# Nanobody substitutions against a YlxR domain-containing protein

The target is a YlxR domain-containing protein: MAQKRKIPQRKCIVTNEMRPKKELIRIVRTKEGDVFVDETGKKNGRGAYLSKDREVIDKAEKTGALNRQFNAEIEPAIYEELRQIADGTKHAK

The starting nanobody, numbered sequentially along its chain: QVQLVETGGGLVQPGGSLRLSCTASGFKSPYGSDNWVRQAPGKGLEWLSSILTESGFITYADSVKGRFTISRDNAKNTLYLQMNSLQPDDTAVYFCARYRYRASGGKTTYWGQGTQVTVSS

The two are predicted to dock like this:
């Protein structure tokens, strides 16, 4: 192999622990100020990461961690989306 | 000028179905959520369903879960609400709304004109 790949890690903004990116959910704020969940890792904008853990997402909502990170009001449906990603049940009715 | 235009309302018998449409125009950015909200005679606004425009993630109010289906055609910039098993208490003006949550600006809501749905025998 020409070059050894390192596993990318990012910090969860709630736990402050470094974890592999695949264990985290990326939320992005665009330059225009829109906030949404980025499951691809490819969307342009400033990223913040949360552990794929319902308790972490509940705490993020209760404490306003994303609001402070992005200086933005966060649409409540985003938290429900995050919970379903963490539970592995996204796209439930 | 941004615009949301609902169509598809009308008179239907109990147990019937209707599909509402809402076409968006003039928006510079697709981001936010598209929502259906209704107002029954003499009542306040009741939120029914939301679809996040970027991800397609959908939520429903308990009162319509299983009977109503929200969907979106991104190519046509059109939001839909399929309403099945309609009953007289579903009679209302139905609005589409786009919510935008932005840094420093908070929530902005854009409303359509509304379309009347009447469920009566």

Nothing here has been measured at the bench; the structures and all effects on binding are computed predictions.

## CDR2 and CDR3 at the target surface

The first mutant is E54W in the binder's CDR2, where the glutamate rests against target F36 and forms a salt bridge with target K43. Predicted affinity falls, so E54 stays. The tryptophan still meets F36 and reaches target I78, while binder L52 shifts from I78 to target E81. The added hydrophobic surface apparently does not repay the lost charge pair.

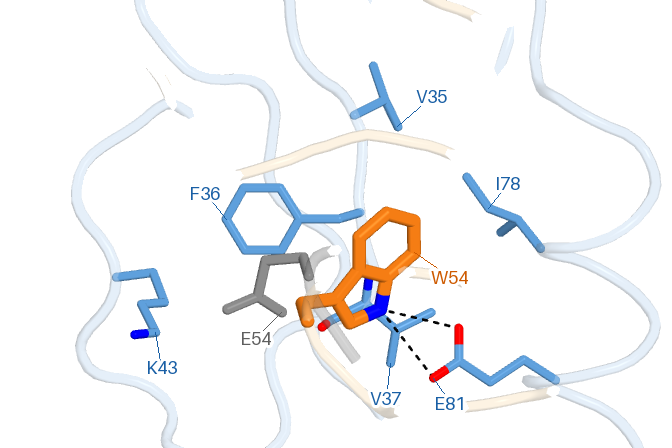
E54W with the old side chain in gray, the new one in orange, and target residues including F36, K43 and I78 in blue. Throughout, dashed lines are the polar contacts of just the one model drawn; some don't hold up in repeat predictions, and the text doesn't count them.

S104G removes a CDR3 side chain that only grazes target N71. This mutant is superior by the score and becomes the best design so far. Glycine makes no more contact than serine, but its neighbor A103 now lies against target R29 and G33. Glycine's backbone freedom probably lets the loop settle closer.

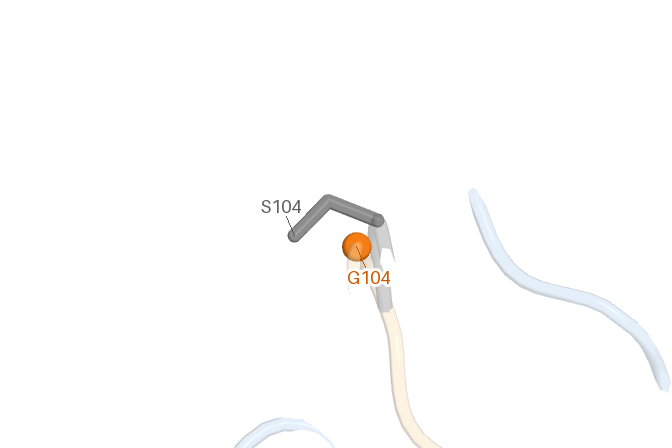
S104G, with no target residue near enough to draw.

Y99L replaces a CDR3 tyrosine that is in marginal contact with target E75. Predicted affinity is about unchanged, and Y99 is retained. Leucine brushes E75 just as lightly, suggesting that the ring adds little to the interface.

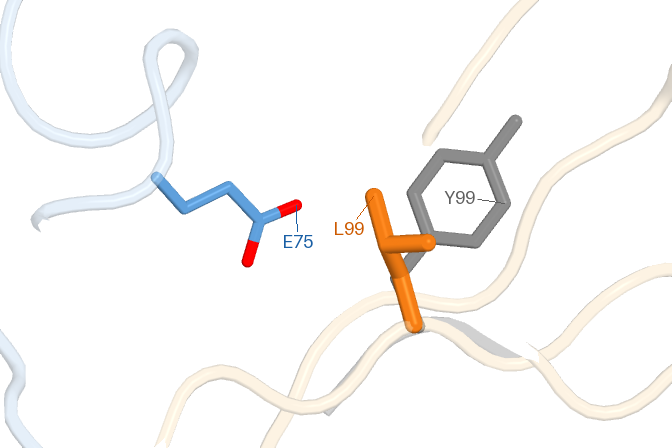
Y99L beside target E75.

In CDR2, S55K changes a serine that hydrogen-bonds to target E81. Predicted affinity falls sharply, and the substitution is dropped. The mutant cannot be placed reliably on the target, so there are no new contacts to read. A lysine near a glutamate looks attractive on paper, but it may be too long for this spot.

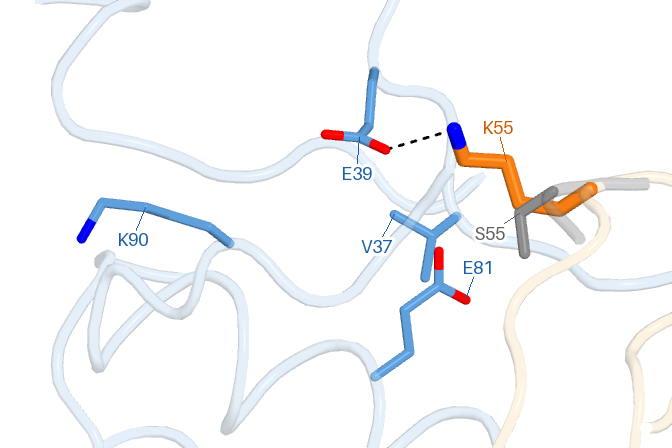
S55K with target V37, E39, E81 and K90.

## CDR3 and its neighbors around target D34 and E73

G32E/Y101K alters two loops: G32 in CDR1 skims target E75, and Y101 in CDR3 lies against target E73 and E75. The pair is far inferior by the score and is discarded. No dependable bound structure emerges. An acid near E75 could be repelled, and losing the ring could cost packing, but the two effects cannot be separated.

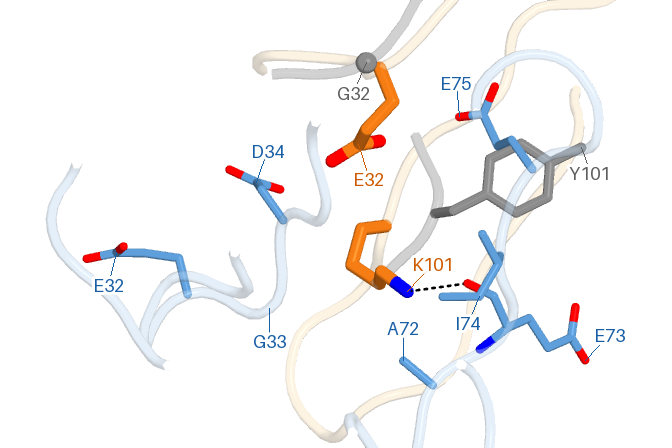
G32E/Y101K with target residues including D34, E73 and E75.

K107P puts proline in place of a CDR3 lysine that makes only glancing contact with target E73. The substitution is predicted to destabilize the complex, so K107 stays. Proline actually sits more closely against E73. The cost may come from constraining the backbone or from removing a positive charge beside an acidic stretch.

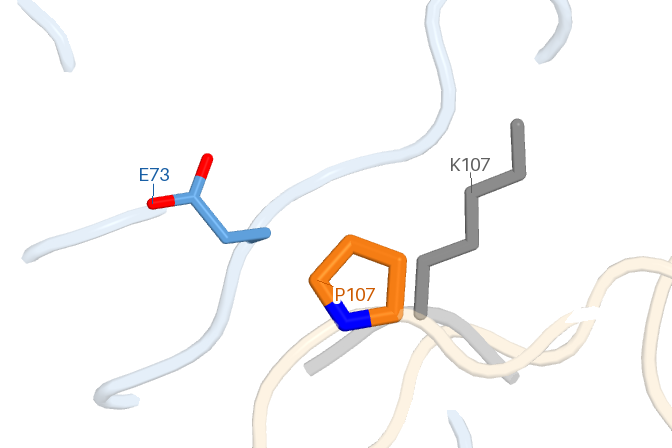
K107P next to target E73.

Next is A103Q. The binder's alanine nestles against target R29 and G33, and its backbone hydrogen-bonds to that of G33. Predicted affinity falls, and alanine is kept. Glutamine holds on to R29 but loses G33, and binder R102 loses its hydrogen bond to the backbone of target E32. A larger side chain likely keeps the two backbones apart.

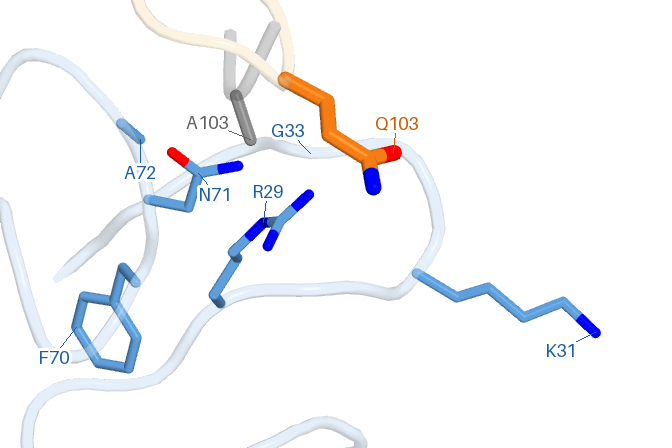
A103Q among target residues including R29, G33 and A72.

R100Y exchanges the CDR3 arginine that forms a salt bridge with target D34. The mutant is inferior by the score and is set aside. Tyrosine finds no lasting partner. Binder S29 and R102 pick up target D34 through a hydrogen bond and a salt bridge, but these seem not to make up for the original pairing.

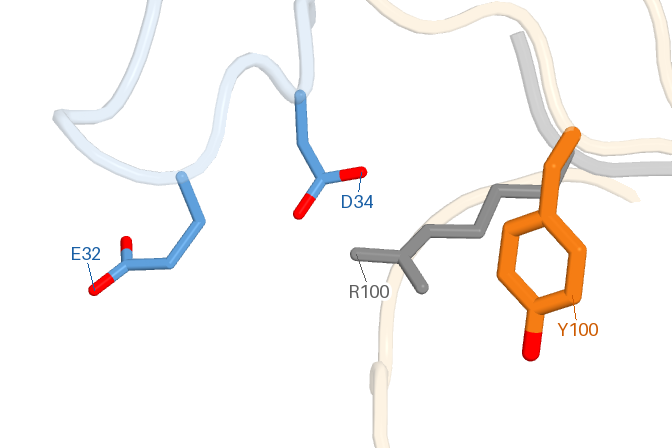
R100Y with target E32 and D34.

## CDR1 and CDR2 along the target's strand and helix

T53I changes a CDR2 residue that has no persistent contact with the target. Predicted affinity rises, and the best design so far now carries T53I/S104G. Isoleucine does not engage the target either, so the contacts do not explain the gain. It might help shape the loop between L52 and E54.

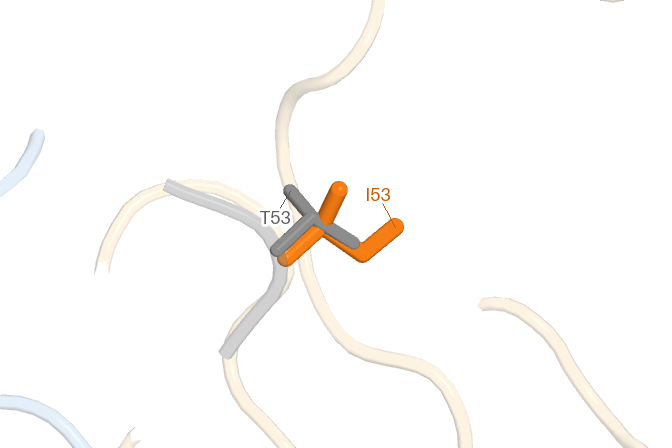
T53I, with no target residue within drawing range.

Next door, L52R replaces a leucine seated on A77 and I78 of the target's helix. It is predicted to destabilize the complex severely, and L52 remains. Arginine keeps both contacts and adds salt bridges to target E75 and E81, plus a hydrogen bond to the backbone of target V35. Elsewhere, binder A103 gains target A72 and binder F57 loses target K90. Fitting a large polar group into this partly hydrophobic spot may cost more than the new bonds return.

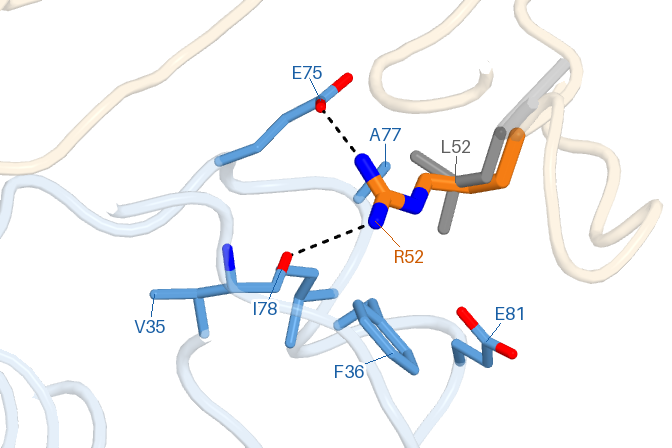
L52R with target residues including V35, E75, A77, I78 and E81.

Y31F/L52H changes the same leucine along with a CDR1 tyrosine that covers target T30, D34 and F36. Predicted affinity falls steeply, and neither substitution is kept. F31 shifts to target E32, G33 and D34, while H52 leaves the helix to touch target F36 and hydrogen-bond to target D34. Binder S55, R100 and A103 lose their respective contacts with target E81, D34 and G33. This looks like a broad slip of the interface, which cannot be assigned to either substitution alone.

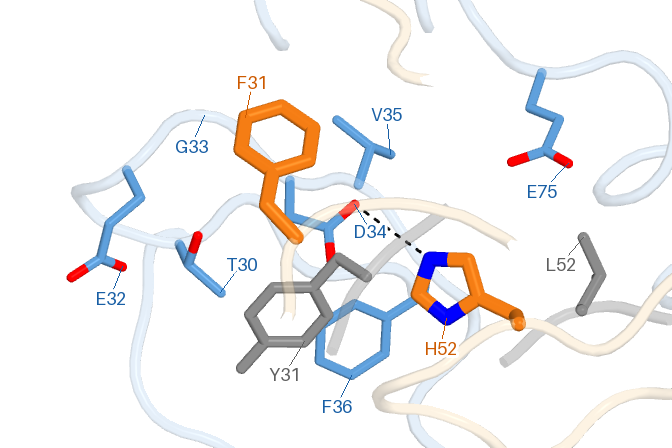
Y31F/L52H with target residues including T30, E32, G33, D34 and F36.

D34M concerns the binder's own D34, a CDR1 residue without a regular partner on the target. The score is essentially level, and the aspartate stays. Methionine finds no partner either, so this position seems to matter little for recognition.

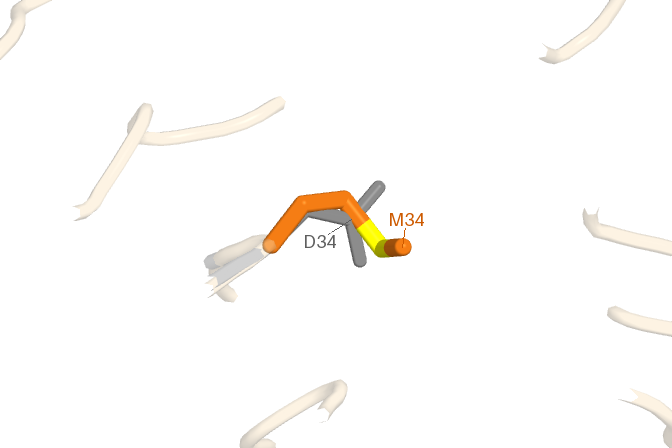
Binder D34M, with no target residue close enough to show.

Y31R/T59R replaces the binder tyrosine on target T30, D34 and F36, together with a CDR2 threonine that just reaches target E80. Predicted affinity hardly moves, and the pair is not adopted. R31 retains only target D34, whereas R59 leans on target A77 and E80 and forms a salt bridge with the latter. Binder A103 also gains target A72, and binder Y101 loses target I74. A loss at 31 may cancel a gain at 59, though neither is tested alone.

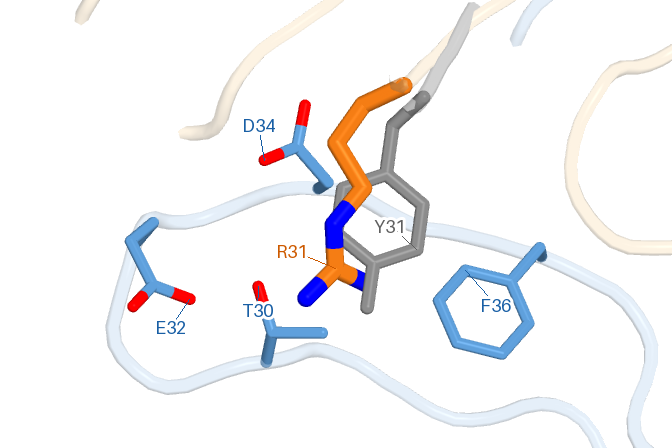
Y31R with target T30, E32, D34 and F36.

## Loop positions at the rim

K28T changes a CDR1 lysine that makes no sustained contact with the target. The mutant roughly ties with the best design so far and is not taken forward. Threonine also stays clear of the target, and binder L52 loses its contact with target I78 at no evident cost.

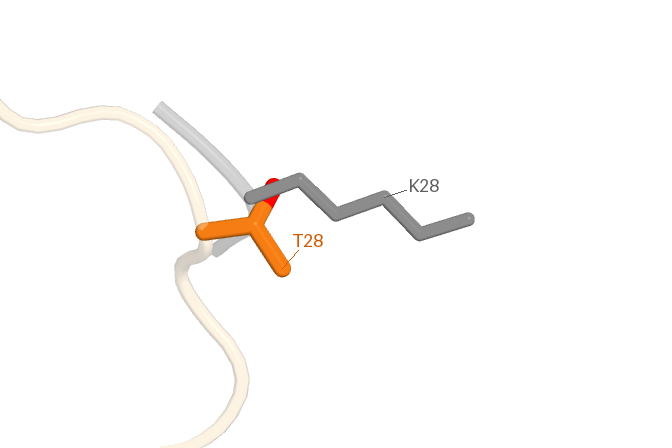
K28T, with no target residue near enough to appear.

K28T/G105I combines that substitution with one at a CDR3 glycine, which likewise has no settled target contact. Together they are predicted to stabilize the complex, and both join the best design so far. Neither new side chain engages the target, and binder L52 and Y101 lose target I78 and I74, respectively, so the contacts offer no explanation. Because K28T alone is neutral, G105I is the likely contributor, by itself or in concert with T28.

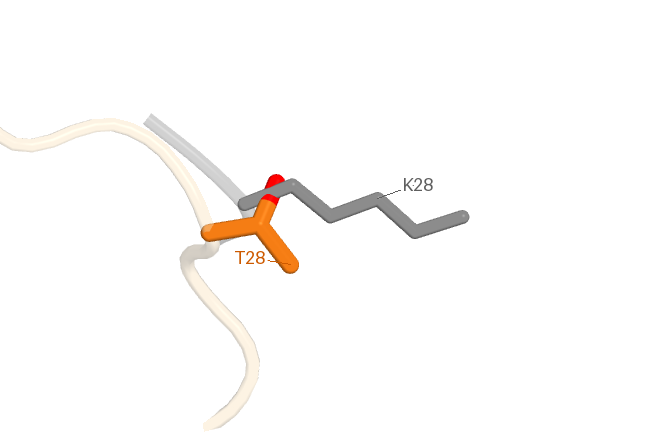
K28T in the double mutant, with no target residue in drawing range.

## Polar contacts with the target's acidic residues

S55N returns to the CDR2 serine that hydrogen-bonds to target E81. Predicted affinity holds about steady, and serine is retained. Asparagine makes the same bond. Set beside S55K, this suggests that the site accepts a compact, neutral hydrogen-bond donor more readily than a long, charged one.

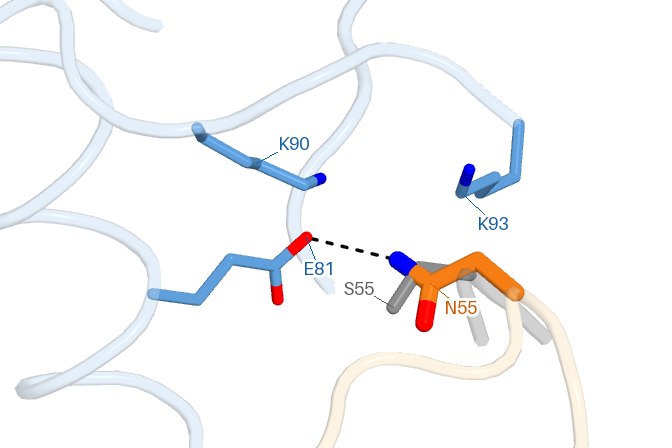
S55N with target E81, K90 and K93.

R100K swaps one base for another at the binder's salt bridge to target D34. The result is inferior by the score, so arginine stays. Lysine makes no stable contact, although binder Y101 regains target I74. Since tyrosine and lysine both lose the bridge, it probably depends on arginine's reach and forked guanidinium group as well as its charge.

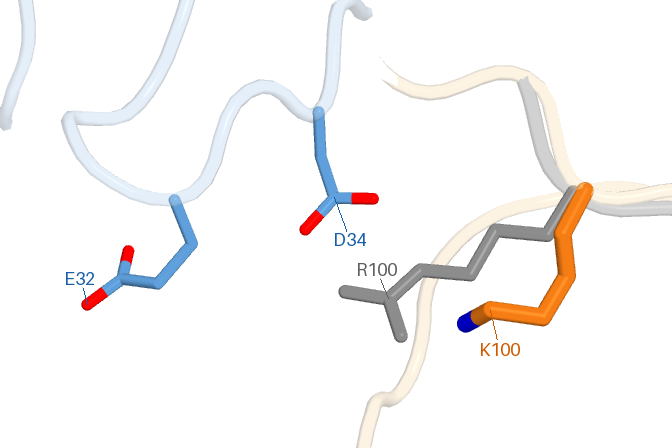
R100K near target E32 and D34.

S33T adds a methyl group to the CDR1 serine that hydrogen-bonds to target E75. Predicted affinity falls, leaving S33 in place. Threonine keeps the bond and also presses against E75, so no lost contact accounts for the result. The branch may crowd the carboxylate or shield it from water.

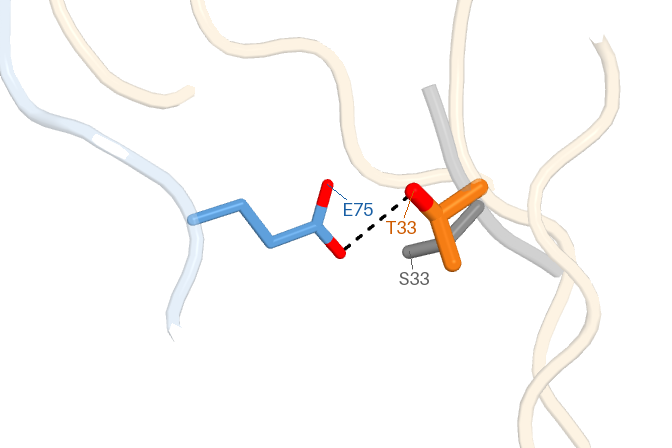
S33T beside target E75.

## The interface as a whole

The best design overall carries K28T/T53I/S104G/G105I. It is far superior to the start by the score, and its interface is modelled with confidence.

Its sequence is: QVQLVETGGGLVQPGGSLRLSCTASGFTSPYGSDNWVRQAPGKGLEWLSSILIESGFITYADSVKGRFTISRDNAKNTLYLQMNSLQPDDTAVYFCARYRYRAGIGKTTYWGQGTQVTVSS

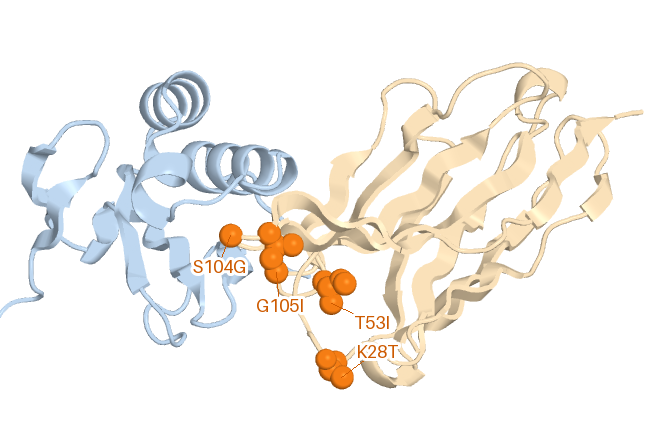
The final complex, with the target in pale blue, the binder in pale orange and the side chains that differ from the start as orange spheres.

None of the retained substitutions makes substantial contact with the target. The predictions favor preserving the contacting side chains and varying the loop positions around them, with glycine at binder position 104 and isoleucine at 53 and probably 105.

In CDR2, they favor hydrophobic L52 against the target's helix, acidic E54 opposite target K43, and a compact neutral donor at 55 for target E81. F57, never varied here, lies across target E80, E81, Q84 and K90. In CDR1, the favored arrangement has aromatic Y31 over target T30, D34 and F36, and a small serine at 33 for target E75. In CDR3, it has arginine at 100 for target D34, the ring of Y101 on target E73 and E75, and a small residue at 103 so that the backbone can pair with target G33.

The predictions disfavor long basic side chains at binder positions 52 and 55, extra bulk at 33 and 103, tryptophan at 54 and proline at 107. Although much of this target surface is acidic, adding positive charge or more contacts does not reliably raise predicted affinity; the size and shape of each side chain appear to matter at least as much.